# Nanobody substitutions against a bacterial thioredoxin-like protein

The target was a bacterial thioredoxin-like fold domain-containing protein.

Target sequence: MEPHEKATQDCLAIEDDGAALACLKKVIEQYSDSDSCRPKLVLLVQEGCMPCKEEAALHKDDIARGIVQKISVNSSEGFAIAKKNDIFRIPSLLLLDCHDNLIMPV

Starting nanobody (numbered sequentially, without an antibody scheme): QVQLQESGGGLVQAGGSLRLSCAASGSSISDLPAGWYRQAPGKQREFVAISEDDHAIYAGSVKGRFTISRDNAKNTVYLQMNSLEPEDTAVYYCNVLDDDTDYWGQGTQVTVSA

Predicted complex (target, then binder):
């Protein structure tokens, strides 16, 4: 098991959702090295979506630091992630593996 | 260049249904993202739905009530609206994205009476 996979599993064992999310954000920041297959947090959004703007504001510091990736479903990447993982509603905050497979909705 | 024409709007009682159509001309939209937005008086334009390939994404407020679909033979995108509520009253706009260019129709009015 790769180190980031174990760290991710340890975070997911935390019962408190807020603490689990904070744990995941630390793992993502710690394993930001481009040579490793690591999890990502992706916030799927769309222009003209006020709930999307509200959700992005809750994560604005993490988006600015690259811990949460805000991706429009109007983009090829965003739509592909949504289609692959059967995401039918936005906003959606997703924990993905490095191949864009859904680990869990957050 | 893509030209879009919406139709199918009108007056309907709450709980009713309408089907909007967006006919495209100029070029095929089969491989392009296409969707619907709406704008009520005094409000910002609001995302409703987008479709690409065989997948669709909806605003949470309409999921389960609205369905976007396509008829490639007619180069047309549809929005089936069920269980309509007065808050759905708006001008509905079709949108197509070709590369980085958004194309918009003129809009069709939907009015839902109590």

All structures and outcomes here were computed predictions, and none was checked by experiment.

The first mutant, Y58->I in the binder's CDR2, was predicted to hurt binding relative to the starting design, which served as the reference. Y58 had formed backbone-to-backbone hydrogen bonds with target F88 and I90, whereas the mutant could not be placed reliably. Those bonds did not involve the tyrosine side chain, so they did not explain the loss.

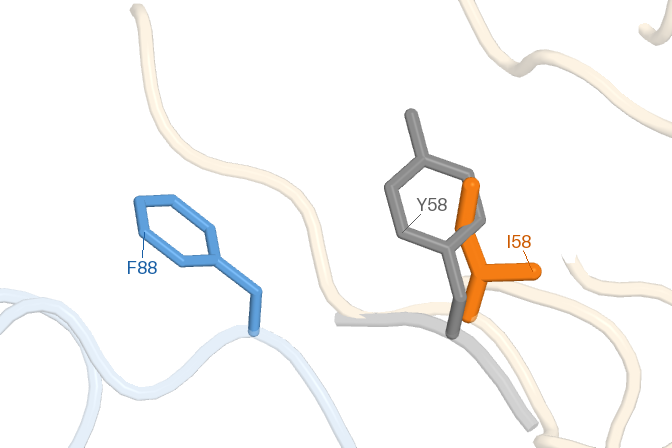
Y58->I near target F88, with the old side chain in gray, the new one in orange and the target in blue. Each close-up shows one of several predicted models, with close polar atoms joined by dashes; a bond that most other predictions lack is treated as absent in the text.

Introduced into the binder, A56->F/Y58->V left predicted affinity about the same. A56 had only grazed target I87 and F88, while F56 rested against F88 and binder K63 lost its contact with that ring. V58 kept the backbone hydrogen bonds, so tyrosine was dispensable in this combination. The pair was not carried forward.

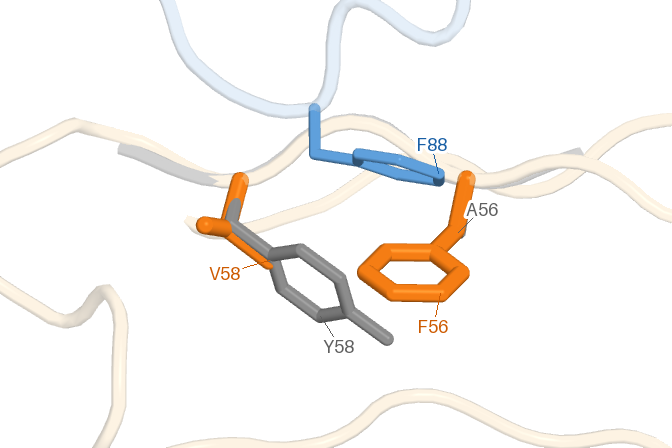
A56->F/Y58->V beside target F88.

When A56->I was introduced, the modelled complex was much weaker. The alanine's light contact with target I87 and F88 gave way to an uncertain binding mode. Size alone was an unlikely cause, since phenylalanine had fitted in the previous mutant.

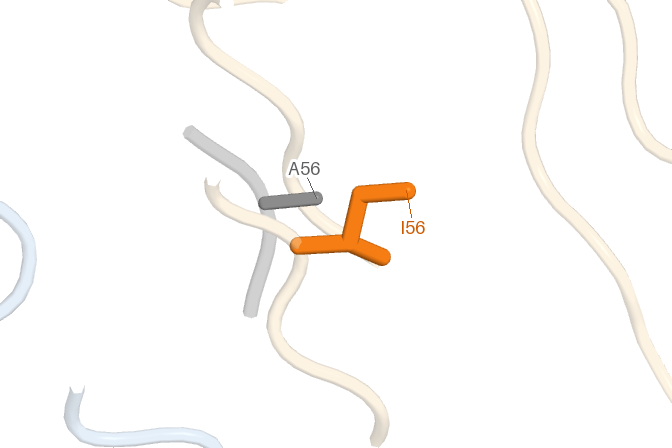
A56->I, with no target residue near enough to be drawn.

Per the model, binding after A56->V fell below the reference, and again no dependable complex emerged. Valine and isoleucine both branch at the beta carbon, which suggested that bulk close to the backbone suited position 56 poorly.

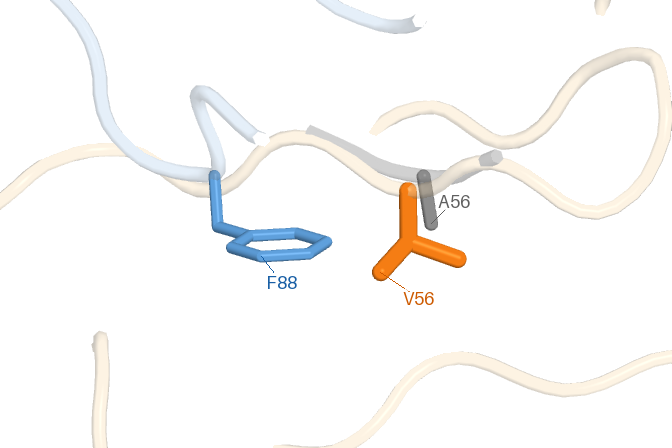
A56->V and target F88.

In the E52->V/H55->E mutant, the binder's predicted hold was far weaker, with no trustworthy placement. E52 had lain against target F79. H55 had nestled among target F79, A82, K83, D86 and F88, hydrogen bonding to the backbone of A82 and I87. A carboxylate may have been unwelcome beside those rings and the acidic D86, but the two substitutions were not separated.

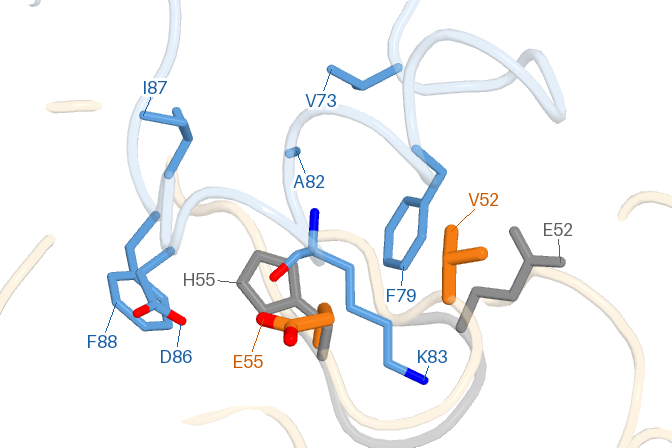
E52->V/H55->E laid onto the reference pose, with target F79, K83, D86 and F88.

A56->Q/I57->T appeared to hurt predicted binding severely and left the binder's position unresolved. While A56 had been peripheral, I57 had contacted target V73, F79, A82, R89 and I90. A smaller, polar threonine would probably cover that largely hydrophobic patch less well, though Q56 may also have contributed. The starting design remained the reference.

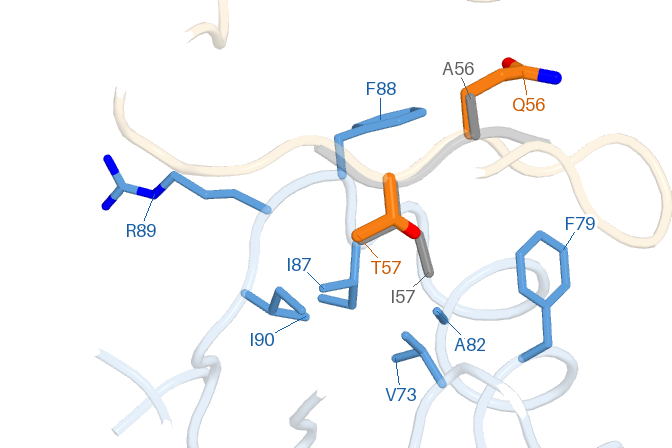
A56->Q/I57->T superimposed on the reference pose, near target V73, F79, F88 and I90.

Placed in CDR2, S51->E improved the computed affinity and became the reference. The serine had only brushed target F79, and the glutamate made no consistent contact with the target, so the contacts offered no explanation for the gain.

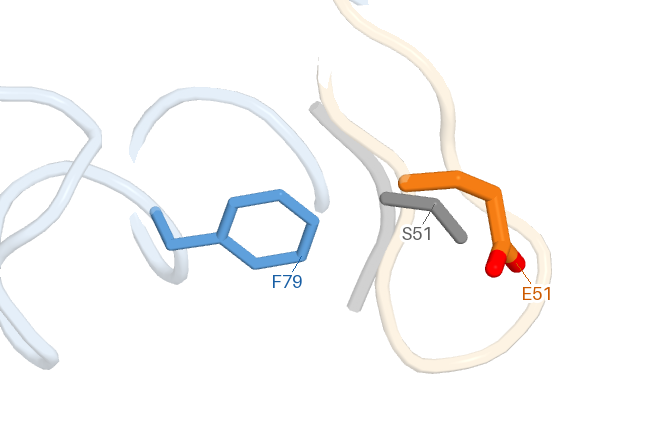
S51->E shown with target F79.

With E52->R added, the predicted complex was tighter. Arginine preserved the glutamate's contact with target F79 and added a hydrogen bond to target S76. Its long side chain can lie along an aromatic ring while its tip donates hydrogen bonds, which may have helped here. The new reference carried S51->E/E52->R.

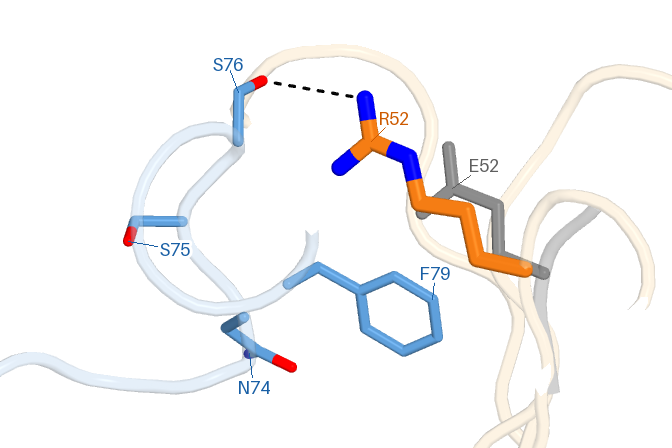
E52->R beside target N74, S75, S76 and F79.

After R52->N/I57->M, modelled binding moved downward. The shorter N52 still touched target F79 but lost the bond to S76. M57 kept most of the isoleucine's partners, exchanging target R89 for F88. Binder D53 gained a salt bridge to target K83, which evidently did not compensate. Either substitution could have caused the decline, and neither was kept.

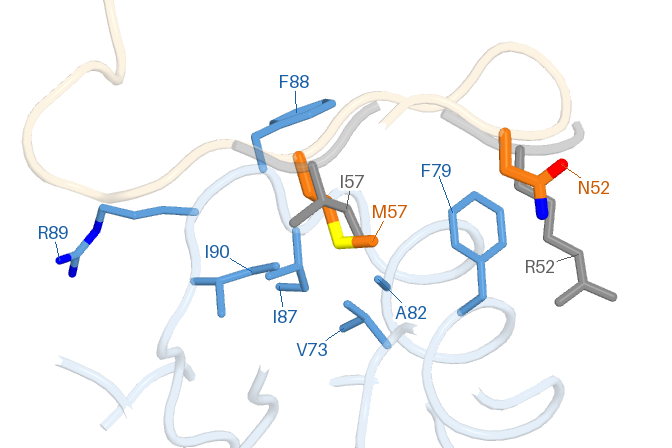
R52->N/I57->M among target V73, F79, F88, R89 and I90.

The I57->Y/Y58->G mutant had a much weaker predicted grip on the target and no credible bound arrangement. Tyrosine may have been too large for the site I57 had filled between target V73, F79 and I90. Glycine may also have loosened the backbone that paired with target F88 and I90.

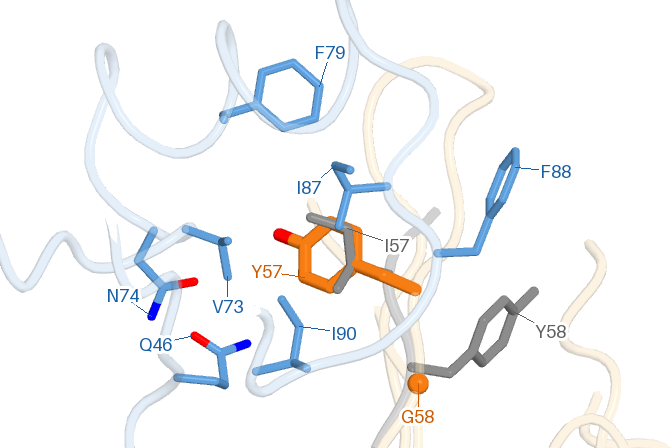
I57->Y/Y58->G with target V73, F79, F88 and I90.

R52->V seemed, in the prediction, to damage binding badly. It removed the side chain that had reached target S76 and F79, and the binder was no longer placed with confidence. Valine had also been part of the much weaker E52->V/H55->E, suggesting that a short, branched, nonpolar residue fitted this position poorly.

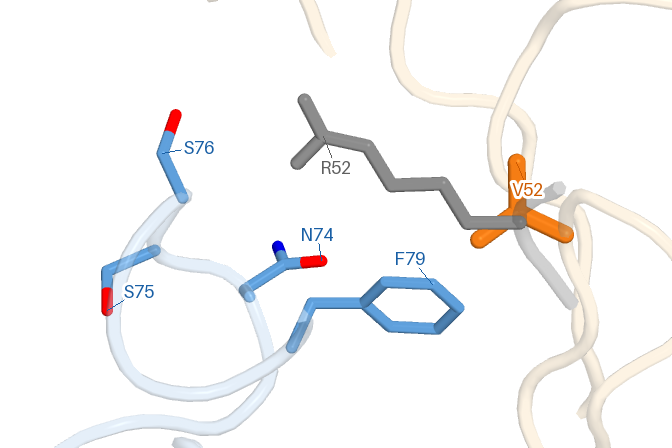
R52->V near target S76 and F79.

Introducing I57->V roughly conserved the expected affinity. Valine, one carbon smaller, stayed against target F79, R89 and I90 but no longer reached V73 or A82. The remaining packing was apparently sufficient, although the reference kept I57.

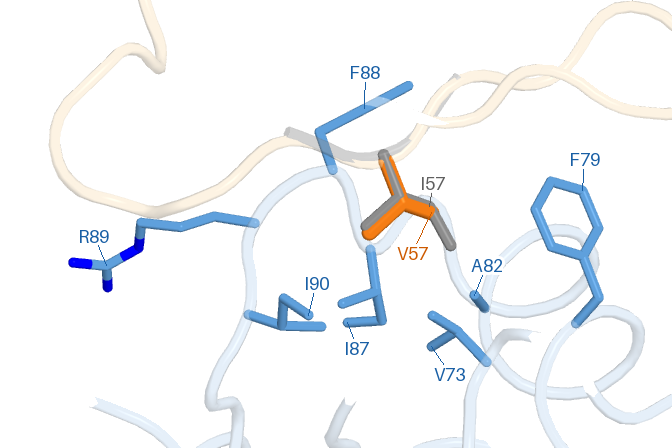
I57->V with target V73, F79, A82, R89 and I90.

When I50->M/H55->F was introduced, the computed complex was tighter. I50 had only skirted target Q46, V73, N74 and F79, whereas the longer, flexible M50 settled against V73 and F79. F55 gave up the histidine's hydrogen bonds to the target backbone, kept its packing partners and added target I87. Binder D53 also gained contact with target F79, while binder I57 lost target A82. Better hydrophobic coverage around F79 was a plausible cause, though neither substitution was tested alone. Both entered the reference.

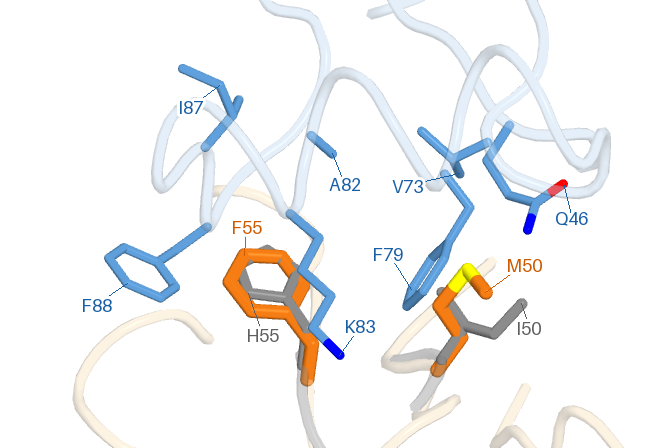
I50->M/H55->F among target V73, F79, A82, I87 and F88.

Per the model, M50->L/Y58->F moved binding neither clearly up nor down. L50 covered target V73 and F79 as methionine had, and F58 retained the backbone pairing without the tyrosine hydroxyl. Hydrogen bonds appeared from binder R52 to target S76 and between the backbones of binder G60 and target I90. Binder I57 regained target A82, while binder D53 left target F79. The reference stayed as it was.

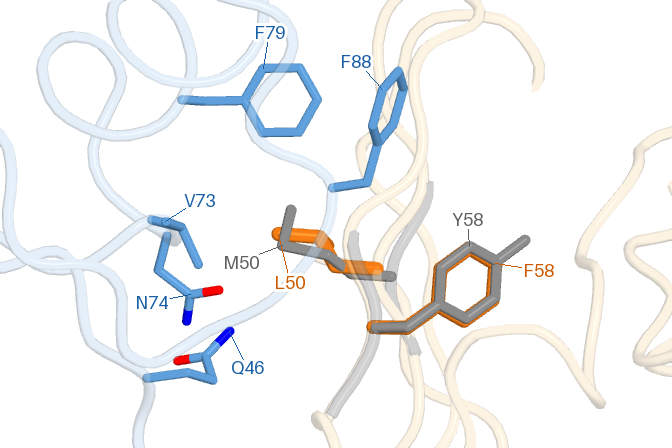
M50->L/Y58->F near target V73, F79 and F88.

In the M50->I/I57->Y mutant, the modelled hold on the target was far weaker, and no reliable pose was found. Isoleucine at 50 had allowed a defined complex in earlier references, while both mutants with Y57 had lost theirs. This pointed to crowding by tyrosine near target F79 and I90, without isolating it.

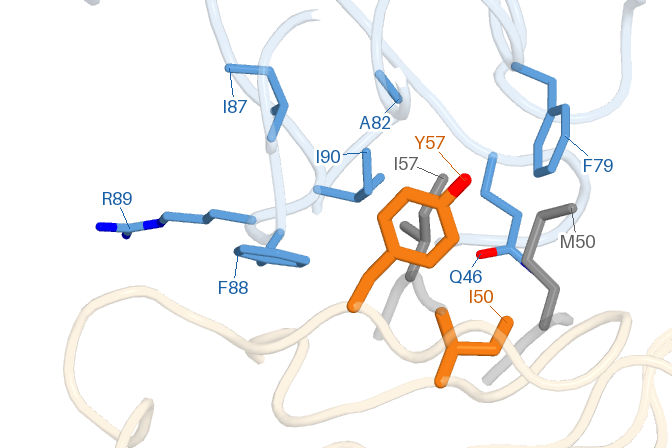
M50->I/I57->Y with target Q46, F79, F88 and I90.

D98->E, in CDR3, seemed not to matter for predicted binding and was not adopted on its own. Neither acidic side chain made a lasting contact with the target. The backbone hydrogen bond between binder G60 and target I90 appeared again, without evident benefit.

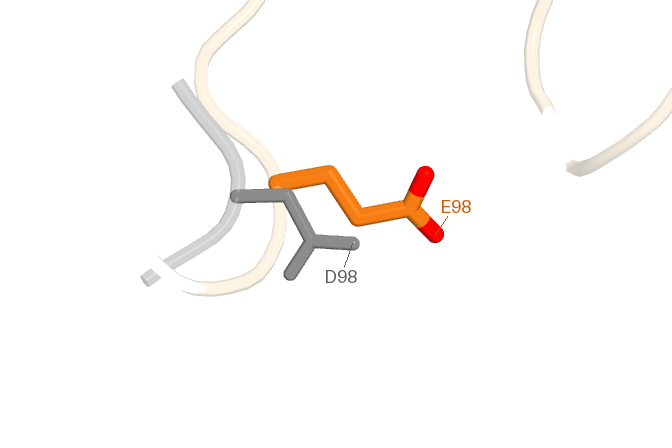
D98->E, with no target residue within drawing range.

Introduced together, L97->R/D98->E improved predicted affinity and became the reference. R97, like the leucine, only grazed target N74, and E98 still had no stable partner. Since D98->E alone had been neutral and had produced the same bond from binder G60 to target I90, the gain appeared to come from L97->R, at least alongside E98. The contacts did not reveal why.

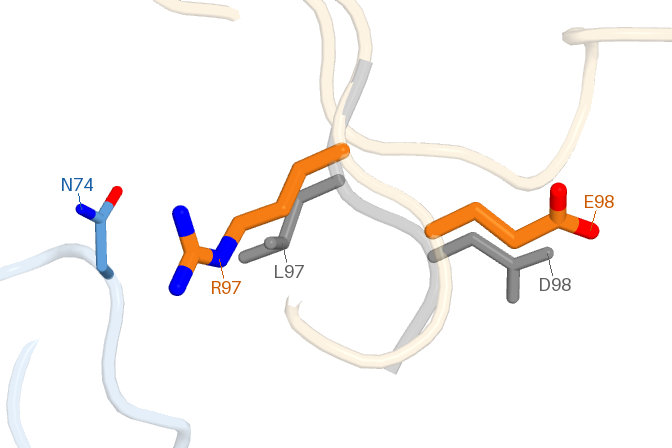
L97->R/D98->E and target N74.

The best design carried I50->M/S51->E/E52->R/H55->F/L97->R/D98->E. It was predicted to bind far better than the starting nanobody, with a confidently modelled interface.

Final sequence: QVQLQESGGGLVQAGGSLRLSCAASGSSISDLPAGWYRQAPGKQREFVAMERDDFAIYAGSVKGRFTISRDNAKNTVYLQMNSLEPEDTAVYYCNVREDDTDYWGQGTQVTVSA

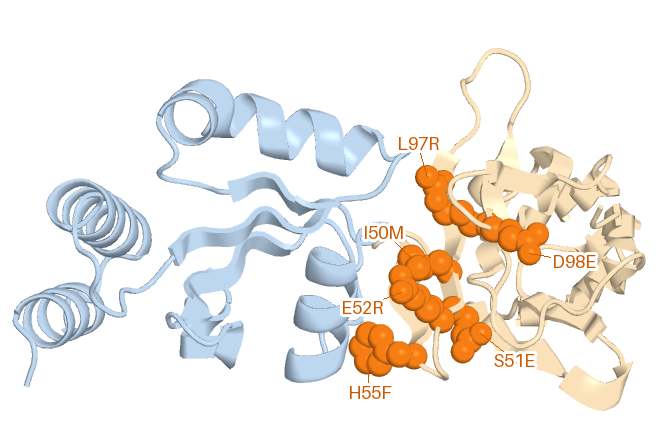
The whole final complex, with the target in pale blue, the binder in pale orange and the substituted side chains as orange spheres.

Overall, the predictions favored a binder whose CDR2 covered target F79 and its neighbors with nonpolar side chains. That meant methionine or leucine at 50 against target V73 and F79, phenylalanine at 55 (introduced together with M50) between target F79 and F88, and isoleucine or valine at 57 against target F79 and I90. Arginine did best at 52, although in the final complex it kept only its packing against F79. Binder E51 and R97 were also favored, for reasons the contacts left open.

Backbone hydrogen bonds supported this patch, linking binder F47 to target G48, binder Y58 to target F88 and I90, and binder G60 to target I90. The framework side chains of F47 and K63, never varied, lay against target Q46 and I90 and against F88 and R89, respectively. Position 58 accepted phenylalanine or valine in double mutants, but isoleucine alone was disfavored.

The predictions also argued against valine at 52 and beta-branched residues at 56. Glutamate at 55, tyrosine or threonine at 57, glycine at 58 and the R52->N/I57->M pair were disfavored too, though the individual blame was less certain because each substitution was seen only in combination.